# Fitting a nanobody to a charged helical surface

A surface that mixes charged and nonpolar side chains poses a chemical problem: a binder must cover the nonpolar patches without stripping water from charges it cannot pair. Here the surface was a largely helical site, rich in carboxylates and leucines, on an inner membrane protein from Actinomycetota. The binder was a nanobody of 118 residues.

Target sequence: MTDAETSDRYALSFTTGTLLTREAALLAPAYLEERDWEKARDRAVADNLLQARTHRSGVRLVRETVKRLSALTEPELELLGDLTATERGHLMWVAACRRYSLIAEFAEEVLRERFLLLAPTLAYEDFDGFIRSKALWHDELAMIKDSTMQKLRSTVFKMLVEAELLSESGHIVPAVLSERLLALLNLRTPSDIRFFPTRSAA

Starting nanobody: EVQLVESGGRLVRTGGSLRLSCAASGSTSNIALNGWFRQAPGKEREVVALIYVSTGRAWHADFVKGRFTISRDNAKNTVYLQMNSLKPEDTAVYYCAAFPAYTPLSYWGQGTQVTVSS

Predicted structure:
């Protein structure tokens, strides 16, 4: 049972960092040596593994990176060090979607849906409409301040650009998933390919 | 360039065993990961098992866990799939694959047919 499947409330704490691809590449090896997330986290903080400017920001960054990486399977974690930058960005987008059901739903219901309907762009108003629709069922979204909404929105769009799923001009970029990544994503039901703008069957 | 040649696929009865081999030749030094995949007619190719060349650590898909075992002979550049307790739903063309580090390239064999009869 996952947090996303049993909770009526969205976790909205994804604004620490963006896609965290660099951080993941540094932290995942520590986990693979320890095979224990608490030990990997403690080591990463003690050694300032992510090279944060302050101890406090380092703790915060490690904590979020661990939350996202712990949503990946062992094969995905072991592969991460051998991936290209583009492949690692795709995998970290999957990690974000698995960790945050709001992001997962936006990816599947808006990003992928628009792509399949041949809509060429994705804009802030698409995210805003999505949030308003979800707010009918989620008080945590209905009571959100405009400044918080803007921060959530900009963070998600930055993730998409960093994952090469959206251009800086707002055009949806079709995902070209490598064969090994595609195989791993198709191990789950429903397939996590559902988080990508691609015509491959889910 | 890497060339992969699978062998060992044949007709076997339900409950039987079979061992597939995949010999690699060519520029194999950059290969970080090997895998076995399968594709039944009209279905998508699916991963069966993966093995990391540097560590020998292996991962098996849930639908074959406990029945299939991937292994690798580094000296021979050969990857194996030991298949036990075969079921009719294991009927497929089995492909071996090789994935180099730091590139999205993948190398595939031509496949070997495994057919499991009742």

All structures and effects on binding came from computation, with no experimental measurement. Each step was compared with the baseline, the best design up to that point. Numbering is sequential along each chain and follows no antibody scheme.

## Glutamine in place of Phe99

The first step put glutamine in place of Phe99, which lay in CDR3, the third binding loop, against target residues Glu179 and Arg180. With this substitution applied, predicted binding was greatly reduced. No reliable pose emerged. The flat ring probably covered the hydrocarbon portions of those charged side chains in a way that a flexible amide could not.

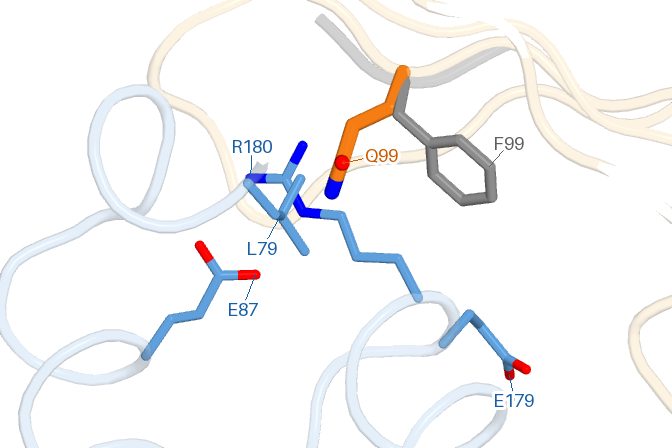
Glutamine (orange) in place of Phe99 (gray), overlaid on the earlier pose, with target Leu79, Glu87, Glu179 and Arg180 (blue). Each close-up shows one of several predicted models, with close polar atoms joined by dashes; some don't hold up in repeat predictions, and the text doesn't count them.

## Isoleucine in place of Thr103, methionine in place of Ser106

In CDR3, isoleucine replaced Thr103, whose backbone hydrogen-bonded to target Arg180, and methionine replaced Ser106, which grazed target Glu179. Given these substitutions, the variant was expected to fall far short of the baseline. It could not be placed with confidence. Larger nonpolar groups may have suited this charged patch poorly, although their separate effects were unknown.

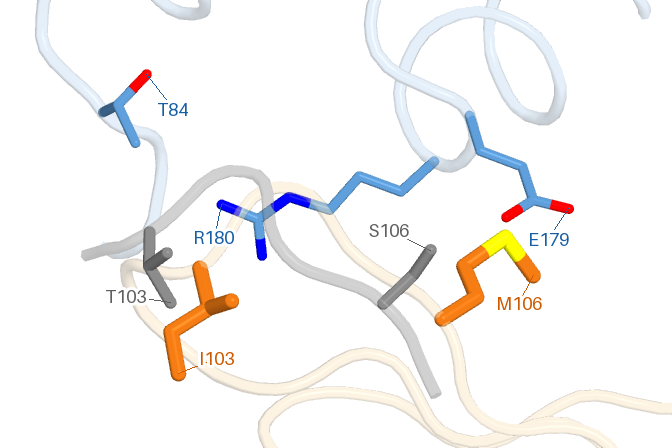
Isoleucine in place of Thr103 and methionine in place of Ser106, with target Thr84, Glu179 and Arg180.

## Phenylalanine in place of Tyr52, lysine in place of Arg57

In CDR2, phenylalanine replaced Tyr52, which hydrogen-bonded to the target's Pro75 backbone and rested on Glu78 and Leu79. Lysine replaced Arg57, which formed a salt bridge with target Glu78 but also lay against the like-charged Arg35. The double substitution reduced predicted affinity. In a different pose, Phe52 met target Arg180 and Leu184, while Lys57 paired with target Asp82. Even conservative exchanges could apparently reorient the binder.

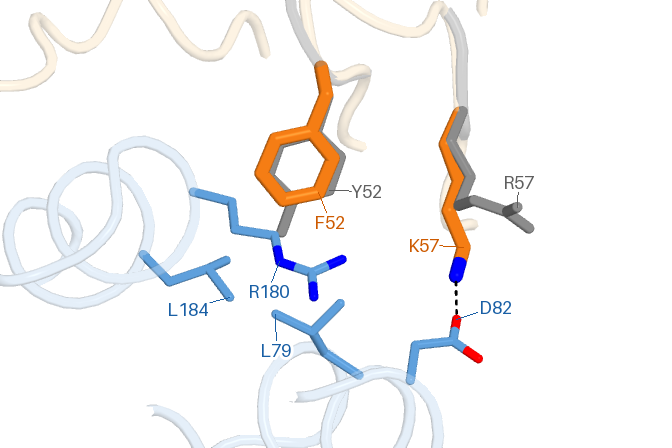
Phenylalanine in place of Tyr52 and lysine in place of Arg57, with the old binder overlaid on the new pose beside target Leu79, Asp82, Arg180 and Leu184.

## Aspartate in place of Leu33, threonine in place of Tyr52

Aspartate replaced Leu33 of CDR1, which only brushed target Leu79, and threonine replaced Tyr52, the partner of target Pro75, Glu78 and Leu79. With both applied, modelled binding was sharply reduced. No dependable pose was found. A new charge beside a leucine, loss of the aromatic ring, or both could have been responsible.

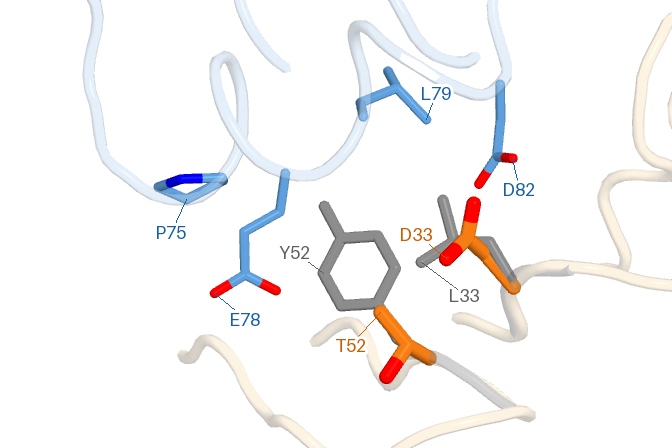
Aspartate in place of Leu33 and threonine in place of Tyr52, overlaid on the earlier pose, with target Pro75, Glu78, Leu79 and Asp82.

## Methionine in place of Leu33, tyrosine in place of Ser106

Methionine replaced Leu33 and tyrosine replaced Ser106, residues that scarcely reached target Leu79 and Glu179, respectively. Given this pair, the variant was expected to fall short of the baseline. Met33 packed against target Leu79 and Arg180, and Tyr106 against Glu179. Binder Val47 and Leu50 gained contacts, but framework Trp108 lost touch with target Glu179, so the new packing may have come at the expense of the old.

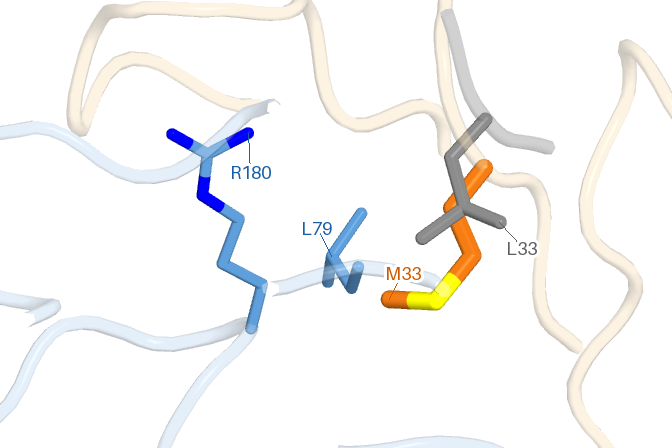
Methionine in place of Leu33, with target Leu79 and Arg180.

## Histidine in place of Phe99

This step put histidine in place of Phe99, the ring lying on target Glu179 and Arg180. The substitution greatly reduced predicted affinity. As with glutamine, no trustworthy pose resulted, suggesting that the position needed nonpolar surface that a smaller, polar ring could not supply.

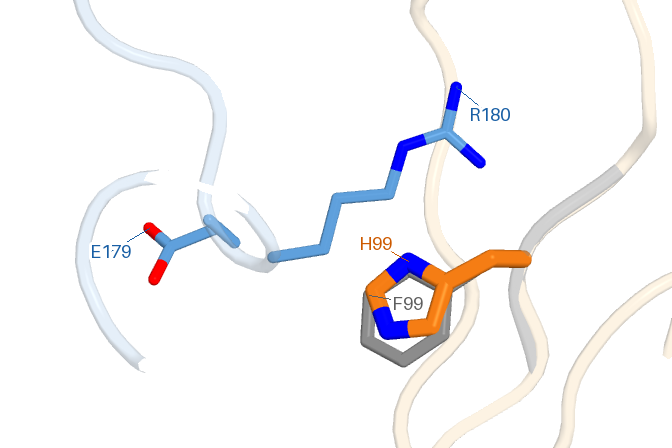
Histidine in place of Phe99, overlaid on the earlier pose, with target Glu179 and Arg180.

## Asparagine in place of Arg57

Asparagine replaced Arg57, which paired with target Glu78 while pressing against target Arg35. With this substitution applied, predicted binding was greatly enhanced, and the variant became the baseline.

Asn57 hydrogen-bonded to target Glu78. Binder Leu33, Val47 and Leu50 gained packing on target Leu79, Asn186 and Leu187, respectively, although Tyr52 lost its bond to target Pro75. In this setting, the neutral amide probably helped by retaining a polar partner while easing repulsion and allowing closer packing.

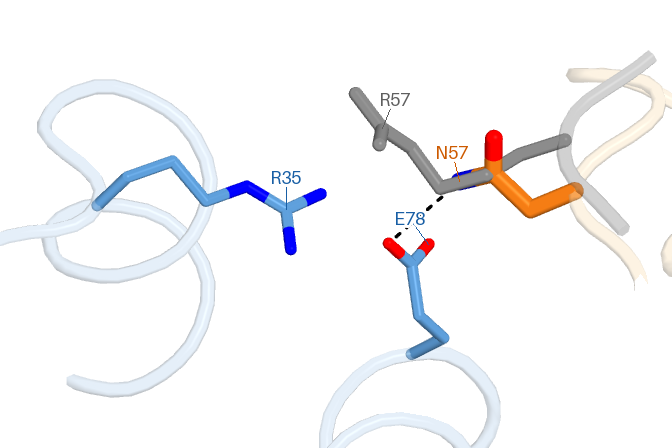
Asparagine in place of Arg57, with target Arg35 and Glu78.

## Histidine in place of Thr55

Histidine replaced Thr55, a CDR2 residue in marginal contact with target Glu78. Given this substitution, the variant was expected to bind far less well than the baseline. His55 hydrogen-bonded to Glu78, but binder Leu33 and Leu50 lost their packing on target Leu79 and Leu187. The added bond was probably poor compensation for that nonpolar contact.

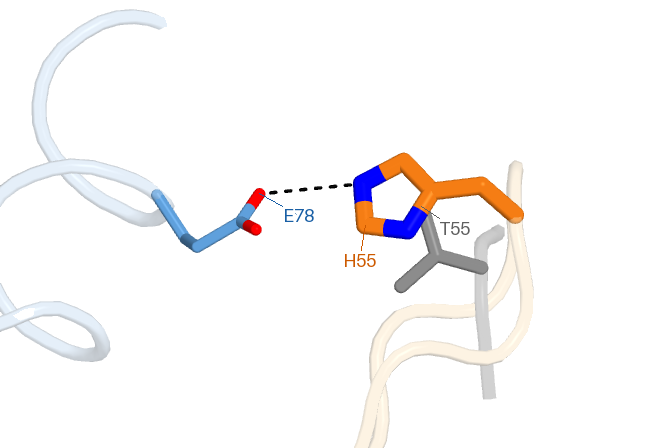
Histidine in place of Thr55, with target Glu78.

## Tryptophan in place of Phe99, lysine in place of Ala101

Tryptophan replaced Phe99, which covered target Glu179 and Arg180, and lysine replaced Ala101, which rested on target Asp82. Together they greatly reduced computed affinity. Both new residues kept those partners, and binder Ser106 and Trp108 gained hydrogen bonds to target Glu179, so the contacts did not explain the loss.

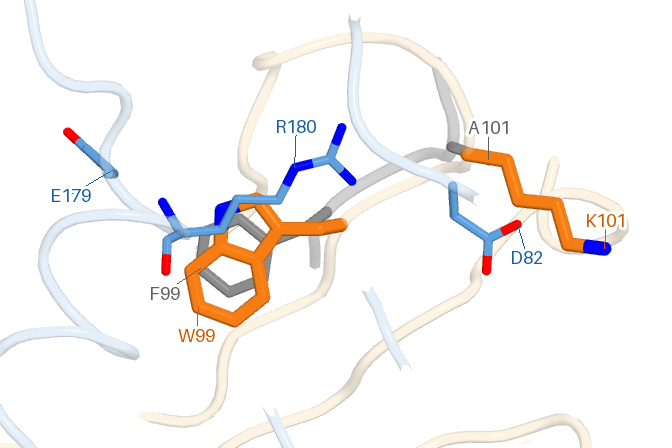
Tryptophan in place of Phe99 and lysine in place of Ala101, with target Asp82, Glu179 and Arg180.

## Valine in place of Leu33

Valine replaced Leu33, which now packed against target Leu79. With valine applied, modelled binding was much reduced. Val33 hardly reached Leu79, suggesting that a nonpolar side chain here also needed sufficient length.

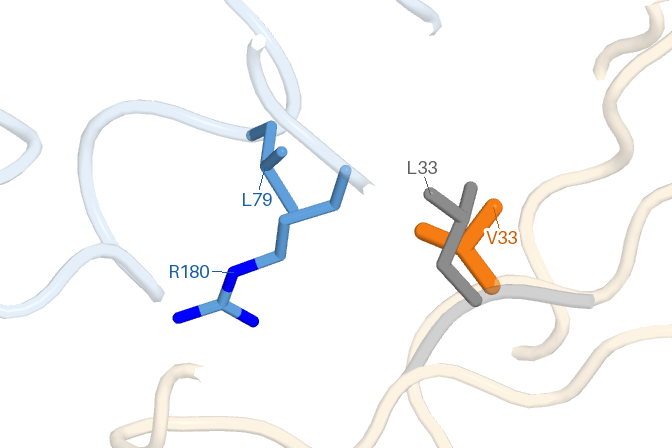
Valine in place of Leu33, with target Leu79 and Arg180.

## Arginine in place of Tyr52, glycine in place of Tyr102

Arginine replaced Tyr52, which in this baseline touched target Leu79 and Asp82 and hydrogen-bonded to the latter. Glycine replaced Tyr102 of CDR3, which lay against Asp82 and shared a backbone-to-backbone hydrogen bond with it. Given both substitutions, the variant was expected to surpass the baseline, and both were carried forward.

Arg52 formed a salt bridge with target Asp82 and a hydrogen bond to the Glu78 backbone, while Gly102 kept the backbone bond. The pose shifted, bringing framework Phe37 and Val47 onto target Leu184. A cation plausibly suited the acidic helix, but neither substitution was tested alone.

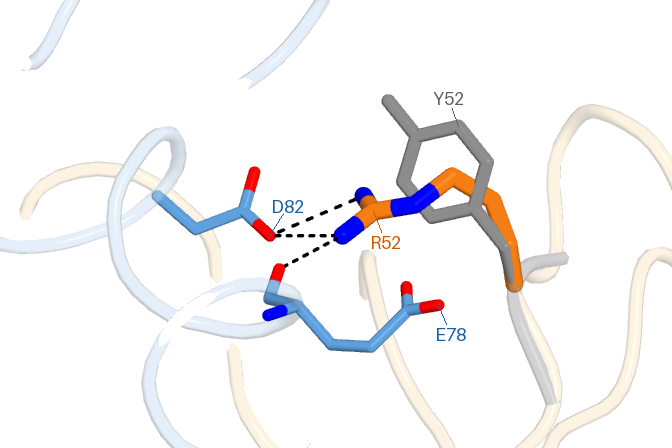
Arginine in place of Tyr52, with the old binder overlaid on the new pose beside target Glu78 and Asp82.

## Alanine in place of Thr103

Alanine replaced Thr103, whose backbone hydrogen-bonded to target Arg180. The substitution reduced predicted affinity. That bond survived, leaving no explanation in the contacts, though threonine may have helped to shape the loop.

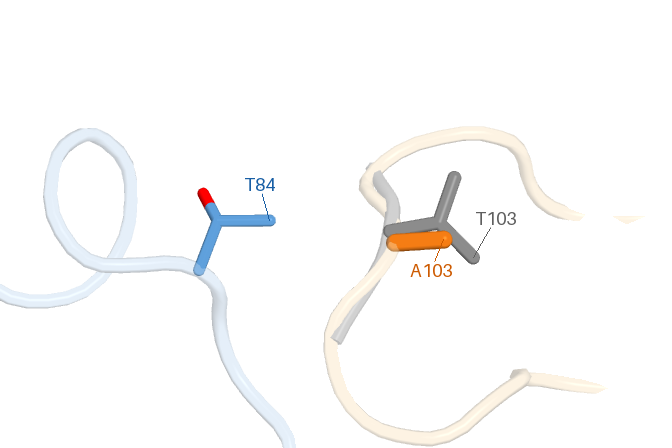
Alanine in place of Thr103, with target Thr84.

## Aspartate in place of Pro100, threonine in place of Pro104

In CDR3, aspartate replaced Pro100, whose backbone bonded to target Arg180, and threonine replaced Pro104, which lay against target Glu87. With these applied, computed binding was greatly reduced. Both contacts persisted, Thr104 also reached target Ser178, and binder Arg52 gained a salt bridge to Glu78, while binder Val47 left target Leu184. Because proline restricts the backbone, the loop may have lost useful rigidity.

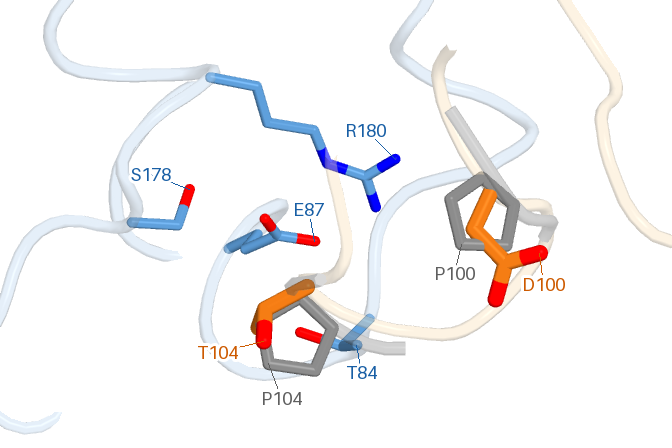
Aspartate in place of Pro100 and threonine in place of Pro104, with target Thr84, Glu87, Ser178 and Arg180.

## Lysine in place of Arg52, arginine in place of Asn57

Lysine replaced Arg52, the partner of target Asp82 and the Glu78 backbone, and arginine replaced Asn57, which by now had no persistent target contact. Given this pair, the variant was expected to surpass the baseline in binding, and it took over that role.

The pose shifted again. Lys52 kept the backbone bond, formed a salt bridge with target Glu78 and touched Leu79. Arg57 paired with both target Glu74 and Glu78, and framework Arg45 with target Glu179. Arg57 was again near target Arg35, but a second carboxylate may have offset the repulsion. Its value therefore seemed to depend on its neighbours and the pose, although its effect was not separated from that of Lys52.

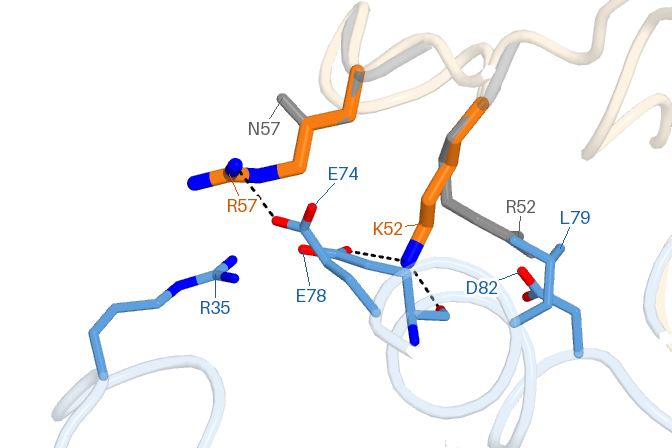
Lysine in place of Arg52 and arginine in place of Asn57, with the old binder overlaid on the new pose beside target Arg35, Glu74, Glu78, Leu79 and Asp82.

## Asparagine in place of Thr55, alanine in place of Ser106

Asparagine replaced Thr55 and alanine replaced Ser106, which skimmed target Glu78 and Glu179, respectively. The substitutions were roughly neutral with respect to predicted affinity and were not retained. Asn55 hydrogen-bonded to Glu78, while Ala106 remained peripheral. The new bond may have done little more than replace one to water.

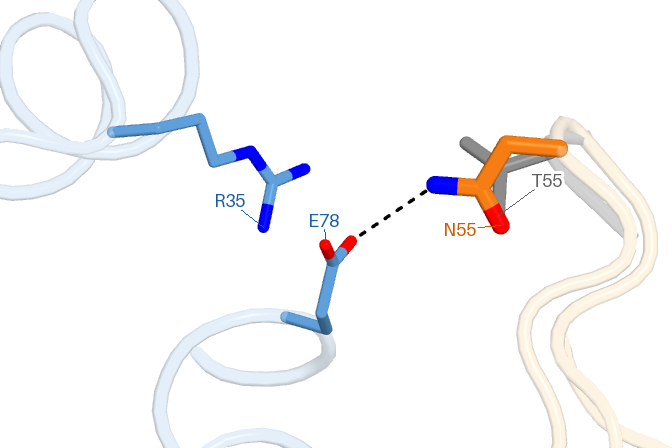
Asparagine in place of Thr55, with target Arg35 and Glu78.

## Lysine in place of Trp59

Lysine replaced Trp59 of CDR2, which hydrogen-bonded to target Glu74 and spread across Glu74, Pro75, Glu78 and Leu79. With lysine applied, predicted binding was sharply reduced. The binder adopted a different pose, in which Lys59 paired with target Asp3 and bonded to the Trp137 backbone. Positive charge apparently could not stand in for the broad indole ring, even beside carboxylates.

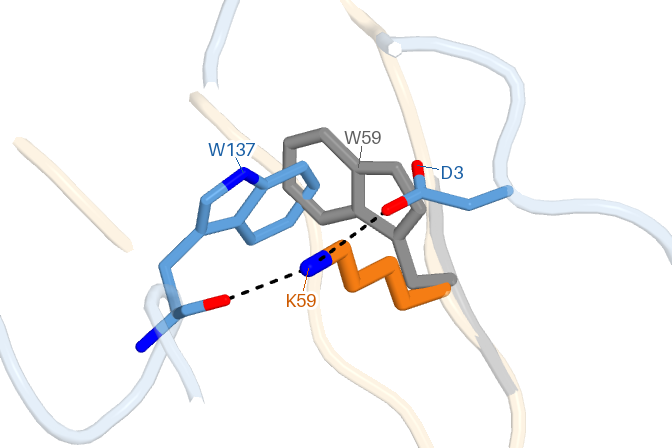
Lysine in place of Trp59, with the old binder overlaid on the new pose beside target Asp3 and Trp137.

## The resulting design

The best design carried lysine in place of Tyr52 and glycine in place of Tyr102, position 57 having returned to arginine. It was predicted to bind far better than the starting nanobody.

Final sequence: EVQLVESGGRLVRTGGSLRLSCAASGSTSNIALNGWFRQAPGKEREVVALIKVSTGRAWHADFVKGRFTISRDNAKNTVYLQMNSLKPEDTAVYYCAAFPAGTPLSYWGQGTQVTVSS

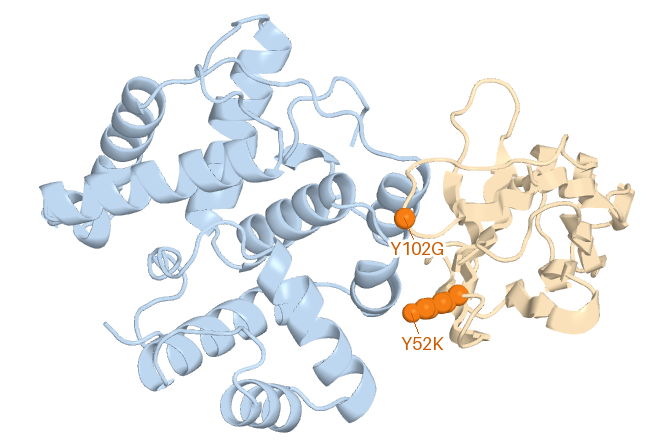
The whole final complex, with the target pale blue, the binder pale orange and the side chains that differ from the start as orange spheres.

## What the predictions favored

Against the target's acidic helix, from Glu74 to Asp82, the predictions favored a long cation at binder position 52 and tryptophan at 59. Position 57 depended on context: asparagine was preferred alongside Tyr52, whereas arginine served alongside Lys52.

Against target Glu179 and Arg180, they favored phenylalanine at binder position 99. The rest of that loop held target Arg180 and Asp82 largely through backbone bonds, and fared best with Pro100, Ala101, Gly102, Thr103 and Pro104. Binder Leu33 supplied the reach to target Leu79, while binder Phe37, Val47 and Leu50 covered the nonpolar patch around target Ala183 and Leu187. Framework Arg45 and Trp108 met target Glu179.

The predictions disfavored polar replacements for binder Phe99, shorter side chains at 33 or 103, histidine at 55, lysine at 59 and the joint removal of the CDR3 prolines. They also disfavored variants that gained a hydrogen bond or salt bridge while giving up nonpolar packing with none in return.